Side-chain changes in an antibody Fv modelled against a Methanobrevibacter DUF4258 domain-containing protein

The starting design was an antibody Fv, made of heavy-chain (HC) and light-chain (LC) variable domains, set against a DUF4258 domain-containing protein from Methanobrevibacter. All structures and binding effects described here were computed, not measured.

Target sequence: MTIRLDENNIIDFLHGCNKNQLRQTKHSNKRRKFRQILFDDICRLIIEESPINIEQEGSKKFDLTYDYNEEYNIYIVLAIKDKFINIVTQYIINK

Starting design: VH: EVQLVESGGGLVQPGGSLRLSCAASGYTFSTHALHWVRQAPGKGLEWIGGIRPSSGGTIFSPKFKGRFTISADTSKNTAYLQMNSLRAEDTAVYYCARRDIYTNAFYWGQGTLVTVSS VL: DIQMTQSPSSLSASVGDRVTITCRASSSVNSYAVHWYQQKPGKAPKLLIYSATSLESGVPSRFSGSRSGTDFTLTISSLQPEDFATYYCQQQKSTSTFGQGTKVEIK

The predicted pose of the binder on its target:
């Protein structure tokens, strides 16, 4: 089964996913612990919320910006590979 | 542990309004979307809509948009279903359900009966 | 926008029978978004299978889920007395859609 993803259908696709499909790049133990806390929030945003901006970088790569709280937005780069959604890059953006 | 308790059901006349409550406990209320589903006597499950308590964002089945609204009060860990212009065909058991982020699936309350009749 | 067409509407079976229920999606759908519920009279629905094939905690292993194309199948390998109930499939993305239900009755 292959779904051709684009900016028009990516959000609905992500809302049909679950946390077990999401993967994050490994880092140091200290950063890994911090990333694990932030990872749960990123998963909630991807699965539950709608981004305020969507840019498609390639057939399987999407740049998403989420409104996170009063101080921050979160910028997330996703790479879709088979059944998994790889979080390639994430950073907090001051509002 | 995790509990969803619906309340506010009862008898109401056609054309009337009713507000249902879904009190949540045993989990972080703002983390998971909360949905309303109804079931008319002897019939199947019918999704009404949902709310994301953290953002307040809602989404509805086209059938119910305009007559029904969904809200939440995070300070009370409670979601609401406001139903207006009720008709006999709105008679049903109304369930709230938590959509779990790990499974994507619904975990249900016990339901509350709404009867629309003269 | 995805419709979930569930079949059969009802069936009669004996204890020990193998039971299969099919839910067909109107278009391609992610398996992770498809779930199965059991409902007994007067009770709320109970999750059996999530994400097409994953067994929910506490659910007996005689229940299983599978997929072939746009057809999703719930199987009860050896029907037990407590399995007489109505079963629903669900697709859950931005919106939610339930199948019409399948009532499993005692033959």
């Amino acid at each position: 089964m292959t779904i051709r993803l684009d900016e028009n259908n990516i959000i609905d696709f992500l809302h049909g996913c679950n946390k077990n499909q999401l993967r994050q790049t490994k880092h140091s133990n200290k950063r890994r612990k911090f990333r694990q806390i932030l990872f749960d929030d990123i998963c909630r945003l991807i699965i539950e919320e709608s981004p305020i901006n969507i840019e498609q970088e390639g057939s399987k790569k999407f740049d998403l910006t989420y409104d996170y709280n009063e101080e921050y937005n979160i910028y997330i780069v996703l790479a879709i590979k088979d059944k998994f959604i790889n979080i390639v890059t994430q950073y907090i953006i001051n509002k | 542990e995790v509990q969803l308790v619906e309340s506010g059901g009862g008898l109401v006349q056609p054309g009337g309004s009713l507000r249902l409550s879904c009190a949540a406990s045993g989990y972080t209320f703002s983390t998971h979307a909360l949905h309303w589903v109804r079931q008319a006597p002897g019939k199947g499950l019918e999704w009404i809509g949902g709310i994301r308590p953290s953002s307040g964002g809602t989404i509805f089945s086209p059938k119910f948009k305009g007559r029904f609204t969904i809200s939440a009060d995070t300070s009370k860990n409670t979601a609401y279903l406001q139903m207006n212009s009720l008709r006999a065909e709105d008679t049903a058991v109304y369930y709230c359900a938590r959509r779990d982020i790990y499974t994507n699936a619904f975990y249900w309350g016990q339901g509350t009966l709404v009867t629309v009749s003269s | 926008d995805i419709q979930m067409t569930q079949s059969p509407s009802s069936l009669s079976a004996s204890v020990g029978d193998r039971v299969t229920i099919t839910c067909r999606a109107s278009s391609s759908v992610n398996s992770y978004a498809v779930h199965w519920y059991q409902q007994k009279p007067g009770k709320a629905p109970k999750l059996l299978i999530y994400s097409a094939t994953s067994l929910e905690s506490g659910v007996p292993s005689r229940f299983s889920g599978s997929r072939s194309g746009t057809d999703f199948t719930l199987t009860i390998s050896s029907l037990q007395p407590e399995d007489f109930a109505t079963y629903y499939c669900q697709q859950q993305k931005s919106t939610s859609t339930f199948g019409q239900g399948t009532k499993v009755e005692i033959k």

Residues are numbered sequentially along each chain. In CDR-H2, HC R52, S54 and S55 gathered around target R44, E48 and E49. In CDR-H3, HC R99 formed a salt bridge with target E48, while HC I101 and Y102 held target K19. The LC loops covered the target's helical D12, H15 and G16 and reached its N18, Q21 and K83. Each mutant was built from and compared with the parent, meaning the top-ranked design at that point.

The first mutant changed Y to W at LC position 32, in CDR-L1, where the tyrosine rested against target Q21 and K83. It ranked far worse than the parent, and the complex could not be modelled reliably. The larger indole may not have fitted the space the phenol ring occupied.

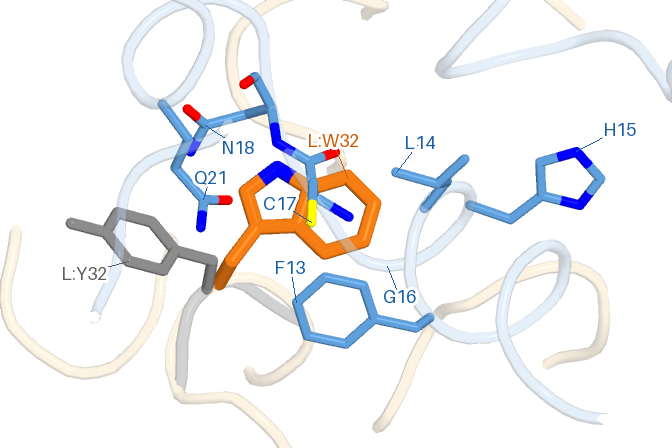
LC Y to W at position 32, overlaid on the parent's pose near target G16, N18 and Q21, with the old side chain gray, the new one orange and target residues blue. Each close-up shows one of several predicted models, with close polar atoms joined by dashes; a bond that most other predictions lack is treated as absent in the text.

The same tyrosine, lying against target Q21 and K83, was changed from Y to R at LC position 32. The predicted effect was strongly negative, with no dependable binding mode. A long, flexible cation was probably a poor substitute for a flat ring, particularly near a target lysine.

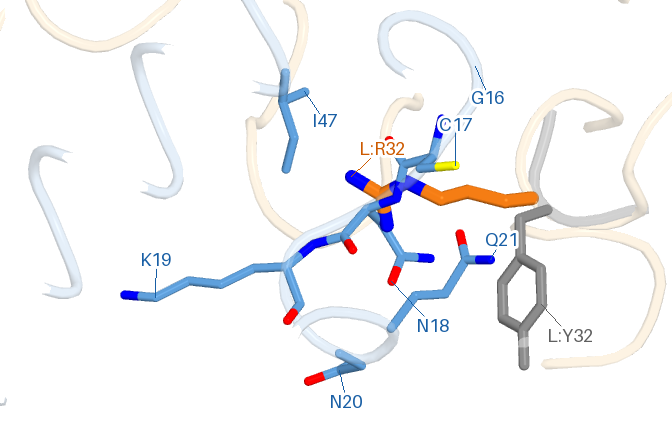
LC Y to R at position 32, overlaid on the parent's pose near target N18, K19 and Q21.

One mutant combined G to S at HC position 57, in CDR-H2, with S to A at LC position 96, in CDR-L3. Neither original residue contacted the target consistently. The pair scored below the parent. HC S57 only grazed target E49 and LC A96 made no lasting contact, so the contacts did not explain the loss.

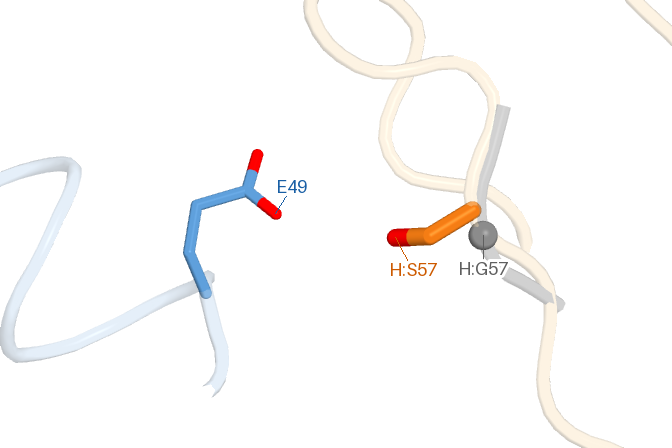
HC G to S at position 57, with target E49.

R to Y at HC position 52 was paired with I to S at HC position 101. The arginine had lain along target E48 and E49 and hydrogen-bonded to the E48 backbone, while the isoleucine shared a backbone-to-backbone hydrogen bond with target K19. This mutant ranked far lower, and its placement was uncertain. Losing a positive charge beside the glutamates or losing hydrophobic bulk in CDR-H3 could each have been responsible.

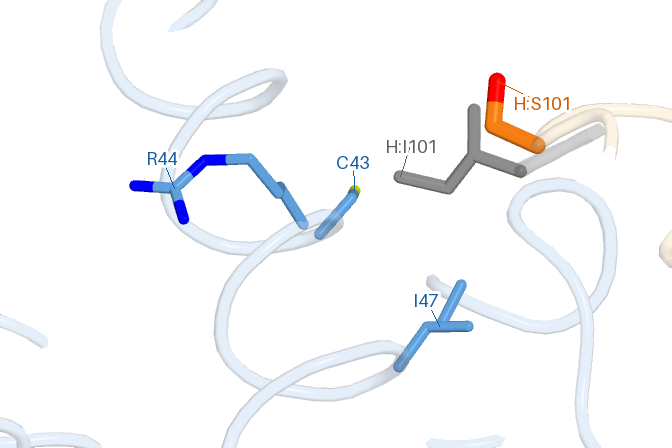
HC I to S at position 101, overlaid on the parent's pose near target C43, R44 and I47.

In CDR-L1, S was changed to N at LC position 31, where the serine only brushed target M1. The change was expected to hurt binding severely, and no credible complex emerged. So faint an original contact offered no explanation, though the shape of the loop may depend on this residue.

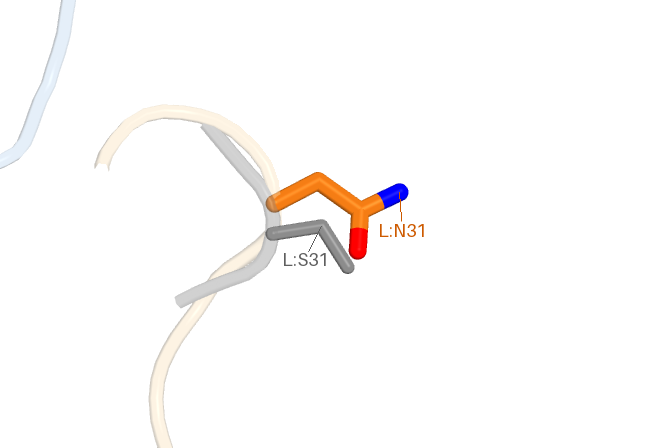
LC S to N at position 31, overlaid on the parent's pose, with no target residue near enough to draw.

The serine in CDR-L3 that hydrogen-bonded to target D12 and H15 was changed from S to Y at LC position 94. The mutant scored far below the parent and lacked a well-defined pose. Tyrosine carries its hydroxyl much farther from the backbone, so it probably could not reproduce those bonds and may have crowded the helix.

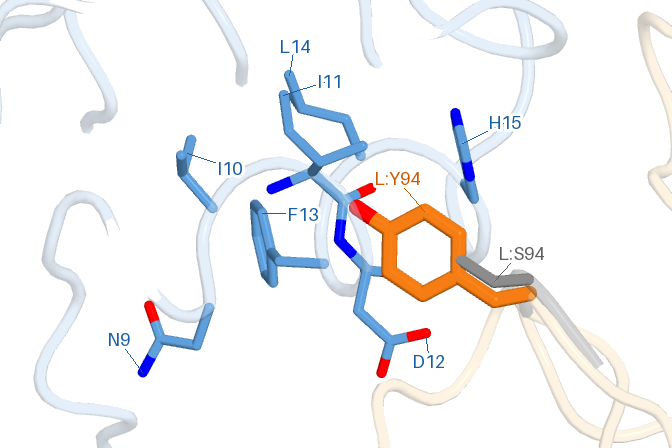
LC S to Y at position 94, overlaid on the parent's pose near target I11, D12 and H15.

The change from A to Y at LC position 33 replaced a methyl group that sat against target G16. Its predicted effect was sharply negative, leaving the Fv without a trustworthy placement. Glycine lets a partner come close to the target backbone, and a large ring likely prevented that approach.

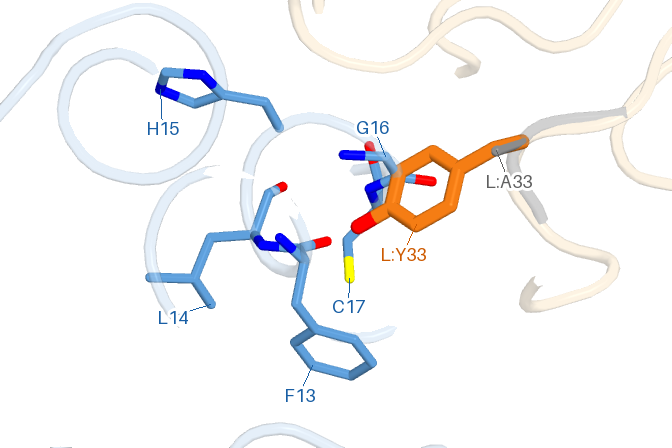
LC A to Y at position 33, overlaid on the parent's pose near target H15, G16 and C17.

At the edge of the interface, S was changed to R at LC position 28, which had lightly touched target M1 and I3. This ranked much worse, and the pose was unresolved. A long, charged side chain may have suited these hydrophobic N-terminal residues poorly, although the slight original contacts hardly accounted for so large a loss.

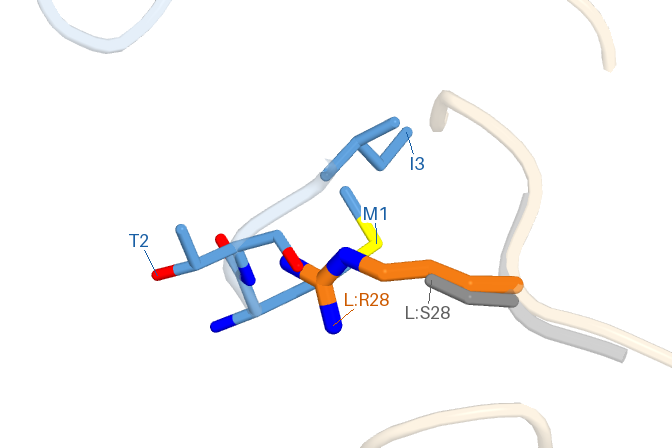
LC S to R at position 28, overlaid on the parent's pose near target M1, T2 and I3.

Another mutant carried R to K at HC position 99 and T to S at LC position 53. Besides its salt bridge with target E48, the arginine had hydrogen-bonded to the backbone of target H15 and I47. The threonine, in CDR-L2, had no regular partner. The mutant ranked better and became the parent, so both changes were carried forward. HC K99 kept the salt bridge, LC S53 stayed clear of the target, and HC N104 newly settled against target G16. The slimmer lysine may have let CDR-H3 sit closer, but the two changes were not tested separately.

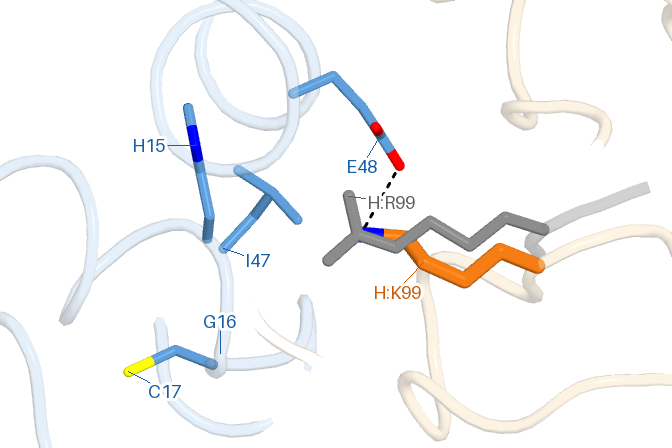
HC R to K at position 99, with target H15, G16, I47 and E48.

In CDR-L3, K was changed to G at LC position 93. The lysine had leaned on target D12 and G16 and formed a salt bridge with D12. The predicted effect was strongly positive, and this mutant became the parent. The glycine only skimmed target D12, H15 and G16, but LC N30 gained hydrogen bonds to the backbone of target F13 and G16. LC Y32 lost touch with target K83, and LC S94 gave up its side-chain bond to target D12. Removing the lysine probably let the LC loops fit more closely around the helix, which appeared to outweigh the salt bridge.

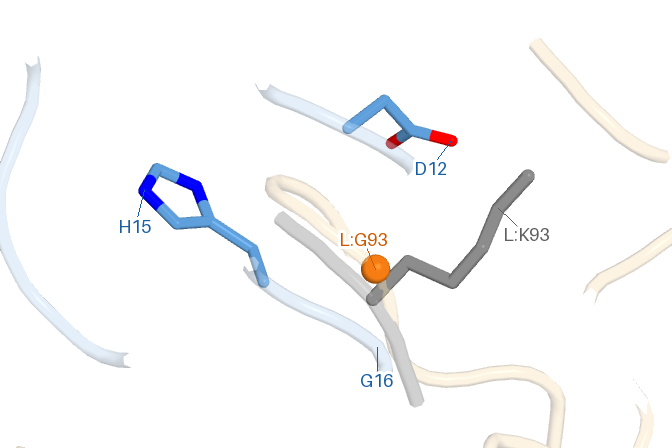
LC K to G at position 93, with target D12, H15 and G16.

In this parent, HC K99 formed a salt bridge with target E48 and hydrogen-bonded to the backbone of target H15. It was changed from K to H at HC position 99. The mutant ranked far lower and could not be placed with confidence. Histidine is shorter and mostly uncharged, so it likely lacked both the reach and the charge that lysine and arginine offered the glutamate.

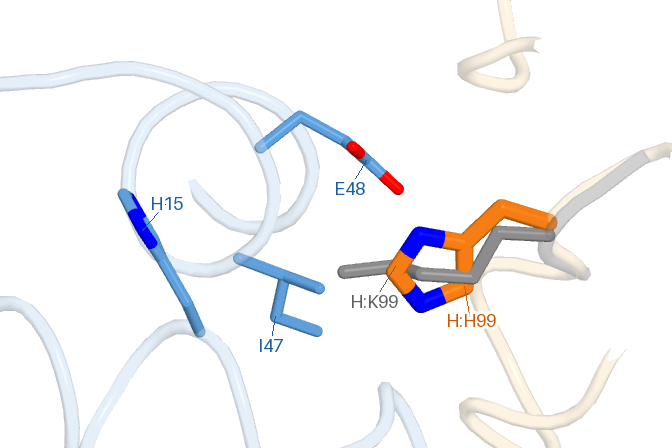
HC K to H at position 99, overlaid on the parent's pose near target H15, I47 and E48.

A to W at HC position 33, in CDR-H1, was combined with I to Q at HC position 101. The alanine had just reached target E48, and the isoleucine lay against target R44 and I47 while keeping its backbone bond to target K19. Together the changes were expected to hurt substantially. HC W33 hydrogen-bonded to the backbone of target E48, and HC Q101 also bonded to and pressed against that residue. However, HC R52 no longer rested on target E48, and HC S54 and S55 lost their bonds to target E49. The new residues seemed to have displaced CDR-H2, though neither could be blamed individually.

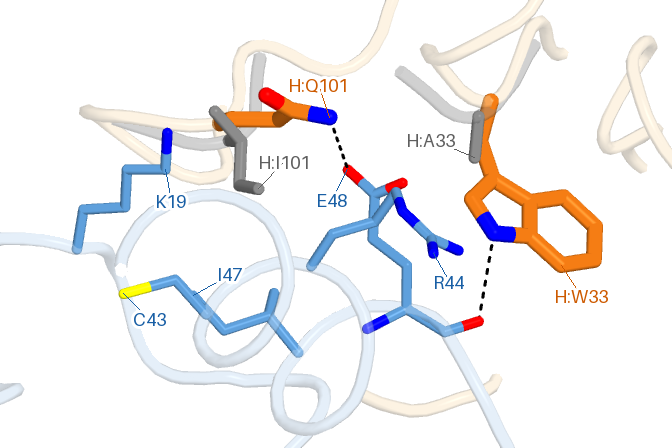
HC I to Q at position 101 and A to W at position 33, with target K19, R44, I47 and E48.

The glycine in light contact with target D12, H15 and G16 was changed from G to E at LC position 93. The result scored far below the parent, with no reliable pose. Glutamate restored bulk where lysine had also fared worse than glycine, and its charge was probably repelled by target D12.

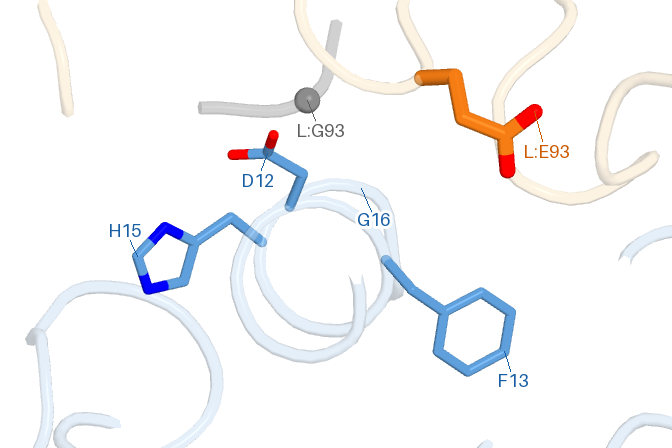
LC G to E at position 93, with target D12, F13, H15 and G16.

N to R at HC position 104 was made together with G to D at LC position 93. The asparagine, in CDR-H3, had lain against target G16 and hydrogen-bonded to its backbone, while the glycine skimmed target D12, H15 and G16. The mutant ranked much worse and had no convincing binding mode. Both changes added bulk near target G16, and the aspartate brought a like charge toward target D12, so either might have been enough.

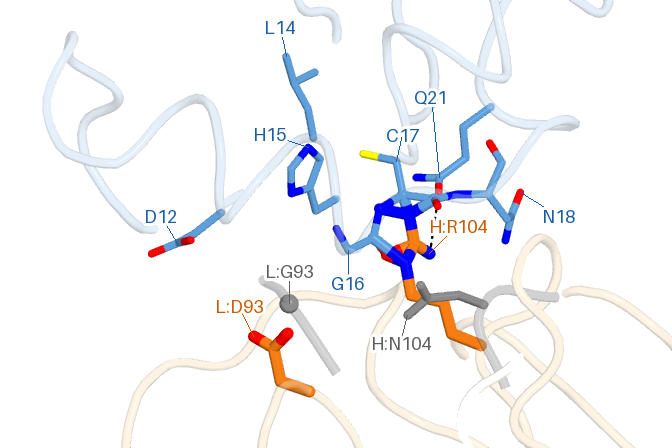
HC N to R at position 104 and LC G to D at position 93, with target D12, H15, G16 and N18.

S to T at HC position 54 was coupled with K to R at HC position 99. The serine had hydrogen-bonded to target R44 and E49, and the lysine had linked target E48 with the H15 backbone. The predicted effect was negative. HC T54 bonded to and rested on target R44, and reached target E49 through its own backbone. HC R99 kept the bond to target H15 but made no salt bridge, although it had done so in the starting design. This was consistent with a preference for lysine, but the threonine may have contributed.

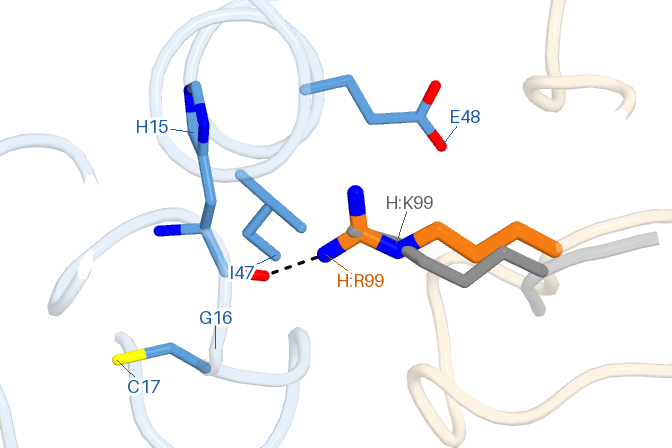
HC K to R at position 99, with target H15, I47 and E48.

The tyrosine in CDR-L1, which now rested on target Q21, was changed from Y to H at LC position 32. The mutant ranked about level with the parent, which was retained. The histidine lay against target Q21 and added a hydrogen bond to it, while HC N104 lost its bond to the backbone of target G16. Given the results for tryptophan and arginine in the starting design, this site appeared to suit a ring no larger than tyrosine's.

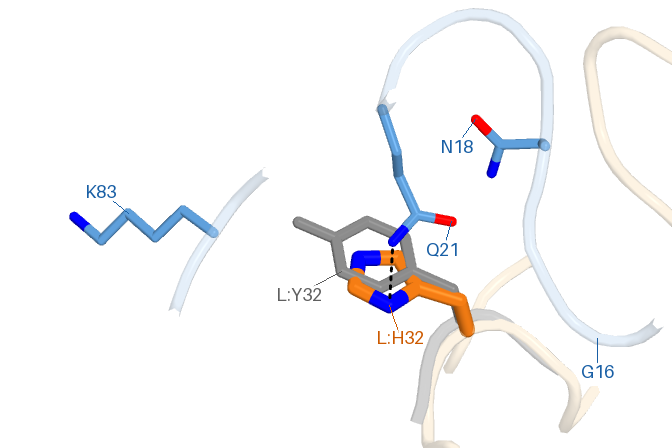
LC Y to H at position 32, with target G16, N18, Q21 and K83.

The change from N to P at HC position 104 removed the residue that touched target G16 and hydrogen-bonded to its backbone. It scored below the parent. The proline lay against target N18 instead, HC T31 met target R44, and HC I101 gained contact with target K19 and E48. Meanwhile, HC K99 lost its salt bridge, LC N30 lost its bond to target G16, and LC S94 no longer lay against target H15. Proline cannot donate a hydrogen bond and constrains the backbone, so it probably shifted CDR-H3 at the expense of polar contacts.

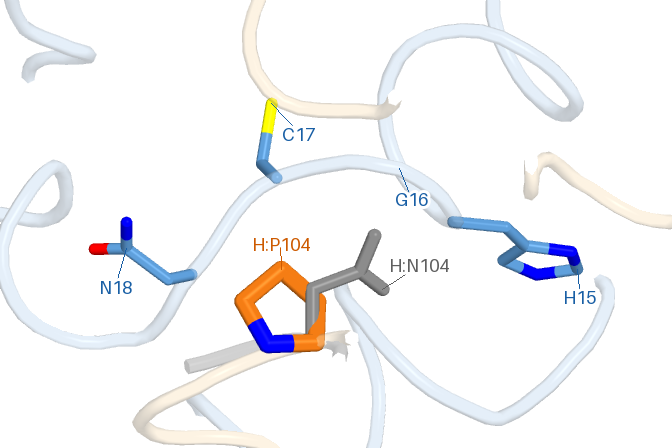
HC N to P at position 104, with target H15, G16, C17 and N18.

In CDR-H3, Y was changed to H at HC position 102. The tyrosine had lain along target K19 and hydrogen-bonded to it, and its backbone bonded to target N20. The predicted effect was roughly neutral, and the parent was kept. The histidine still rested on target K19 but made neither bond, and LC N30 lost its bond to target G16. A ring against the lysine may have mattered more than the hydrogen bonds.

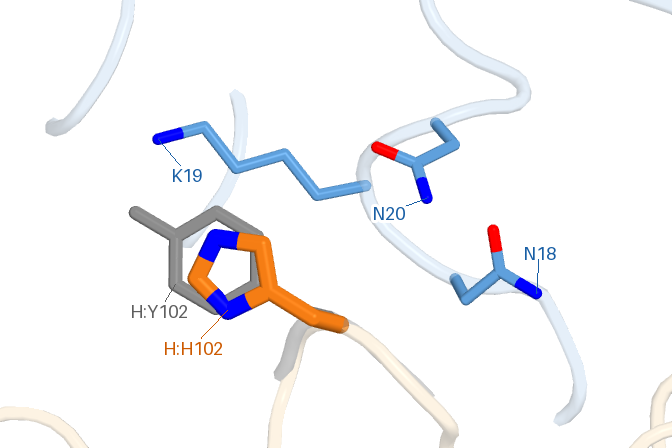
HC Y to H at position 102, with target N18, K19 and N20.

The best design overall carried R to K at HC position 99, T to S at LC position 53 and K to G at LC position 93. It ranked far higher than the starting design, and its interface was modelled with confidence.

Final design: VH: EVQLVESGGGLVQPGGSLRLSCAASGYTFSTHALHWVRQAPGKGLEWIGGIRPSSGGTIFSPKFKGRFTISADTSKNTAYLQMNSLRAEDTAVYYCARKDIYTNAFYWGQGTLVTVSS VL: DIQMTQSPSSLSASVGDRVTITCRASSSVNSYAVHWYQQKPGKAPKLLIYSASSLESGVPSRFSGSRSGTDFTLTISSLQPEDFATYYCQQQGSTSTFGQGTKVEIK

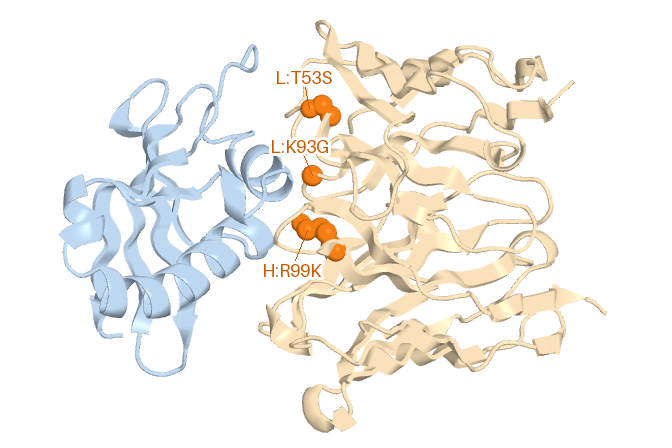
The whole final complex, with the target pale blue, the binder pale orange and the side chains that differ from the start as orange spheres.

Against this target, the predictions favored a close fit around the helical stretch from target D12 to G16. The clearest gain came from glycine at LC position 93, even at the cost of a salt bridge. Small residues at LC positions 33 and 94 suited the same surface, while LC N30 and HC N104 bonded to the exposed target backbone. Target E48 and E49 were best met by positive charge at HC positions 52 and 99, tentatively lysine at the latter, with the hydroxyls of HC S54 and S55 alongside. Hydrophobic HC I101 covered target R44 and I47, though it was never changed alone. Tyrosine or histidine served at LC position 32, against target Q21, and at HC position 102, against target K19.

The predictions disfavored bulky or acidic residues at LC position 93, tyrosine at LC positions 33 and 94, tryptophan or arginine at LC position 32, histidine at HC position 99 and proline at HC position 104. Enlarging LC S28 or S31 was also costly despite their modest contacts, and new contacts did not compensate when the polar links to target G16, E48 or E49 were disrupted together with their neighbors.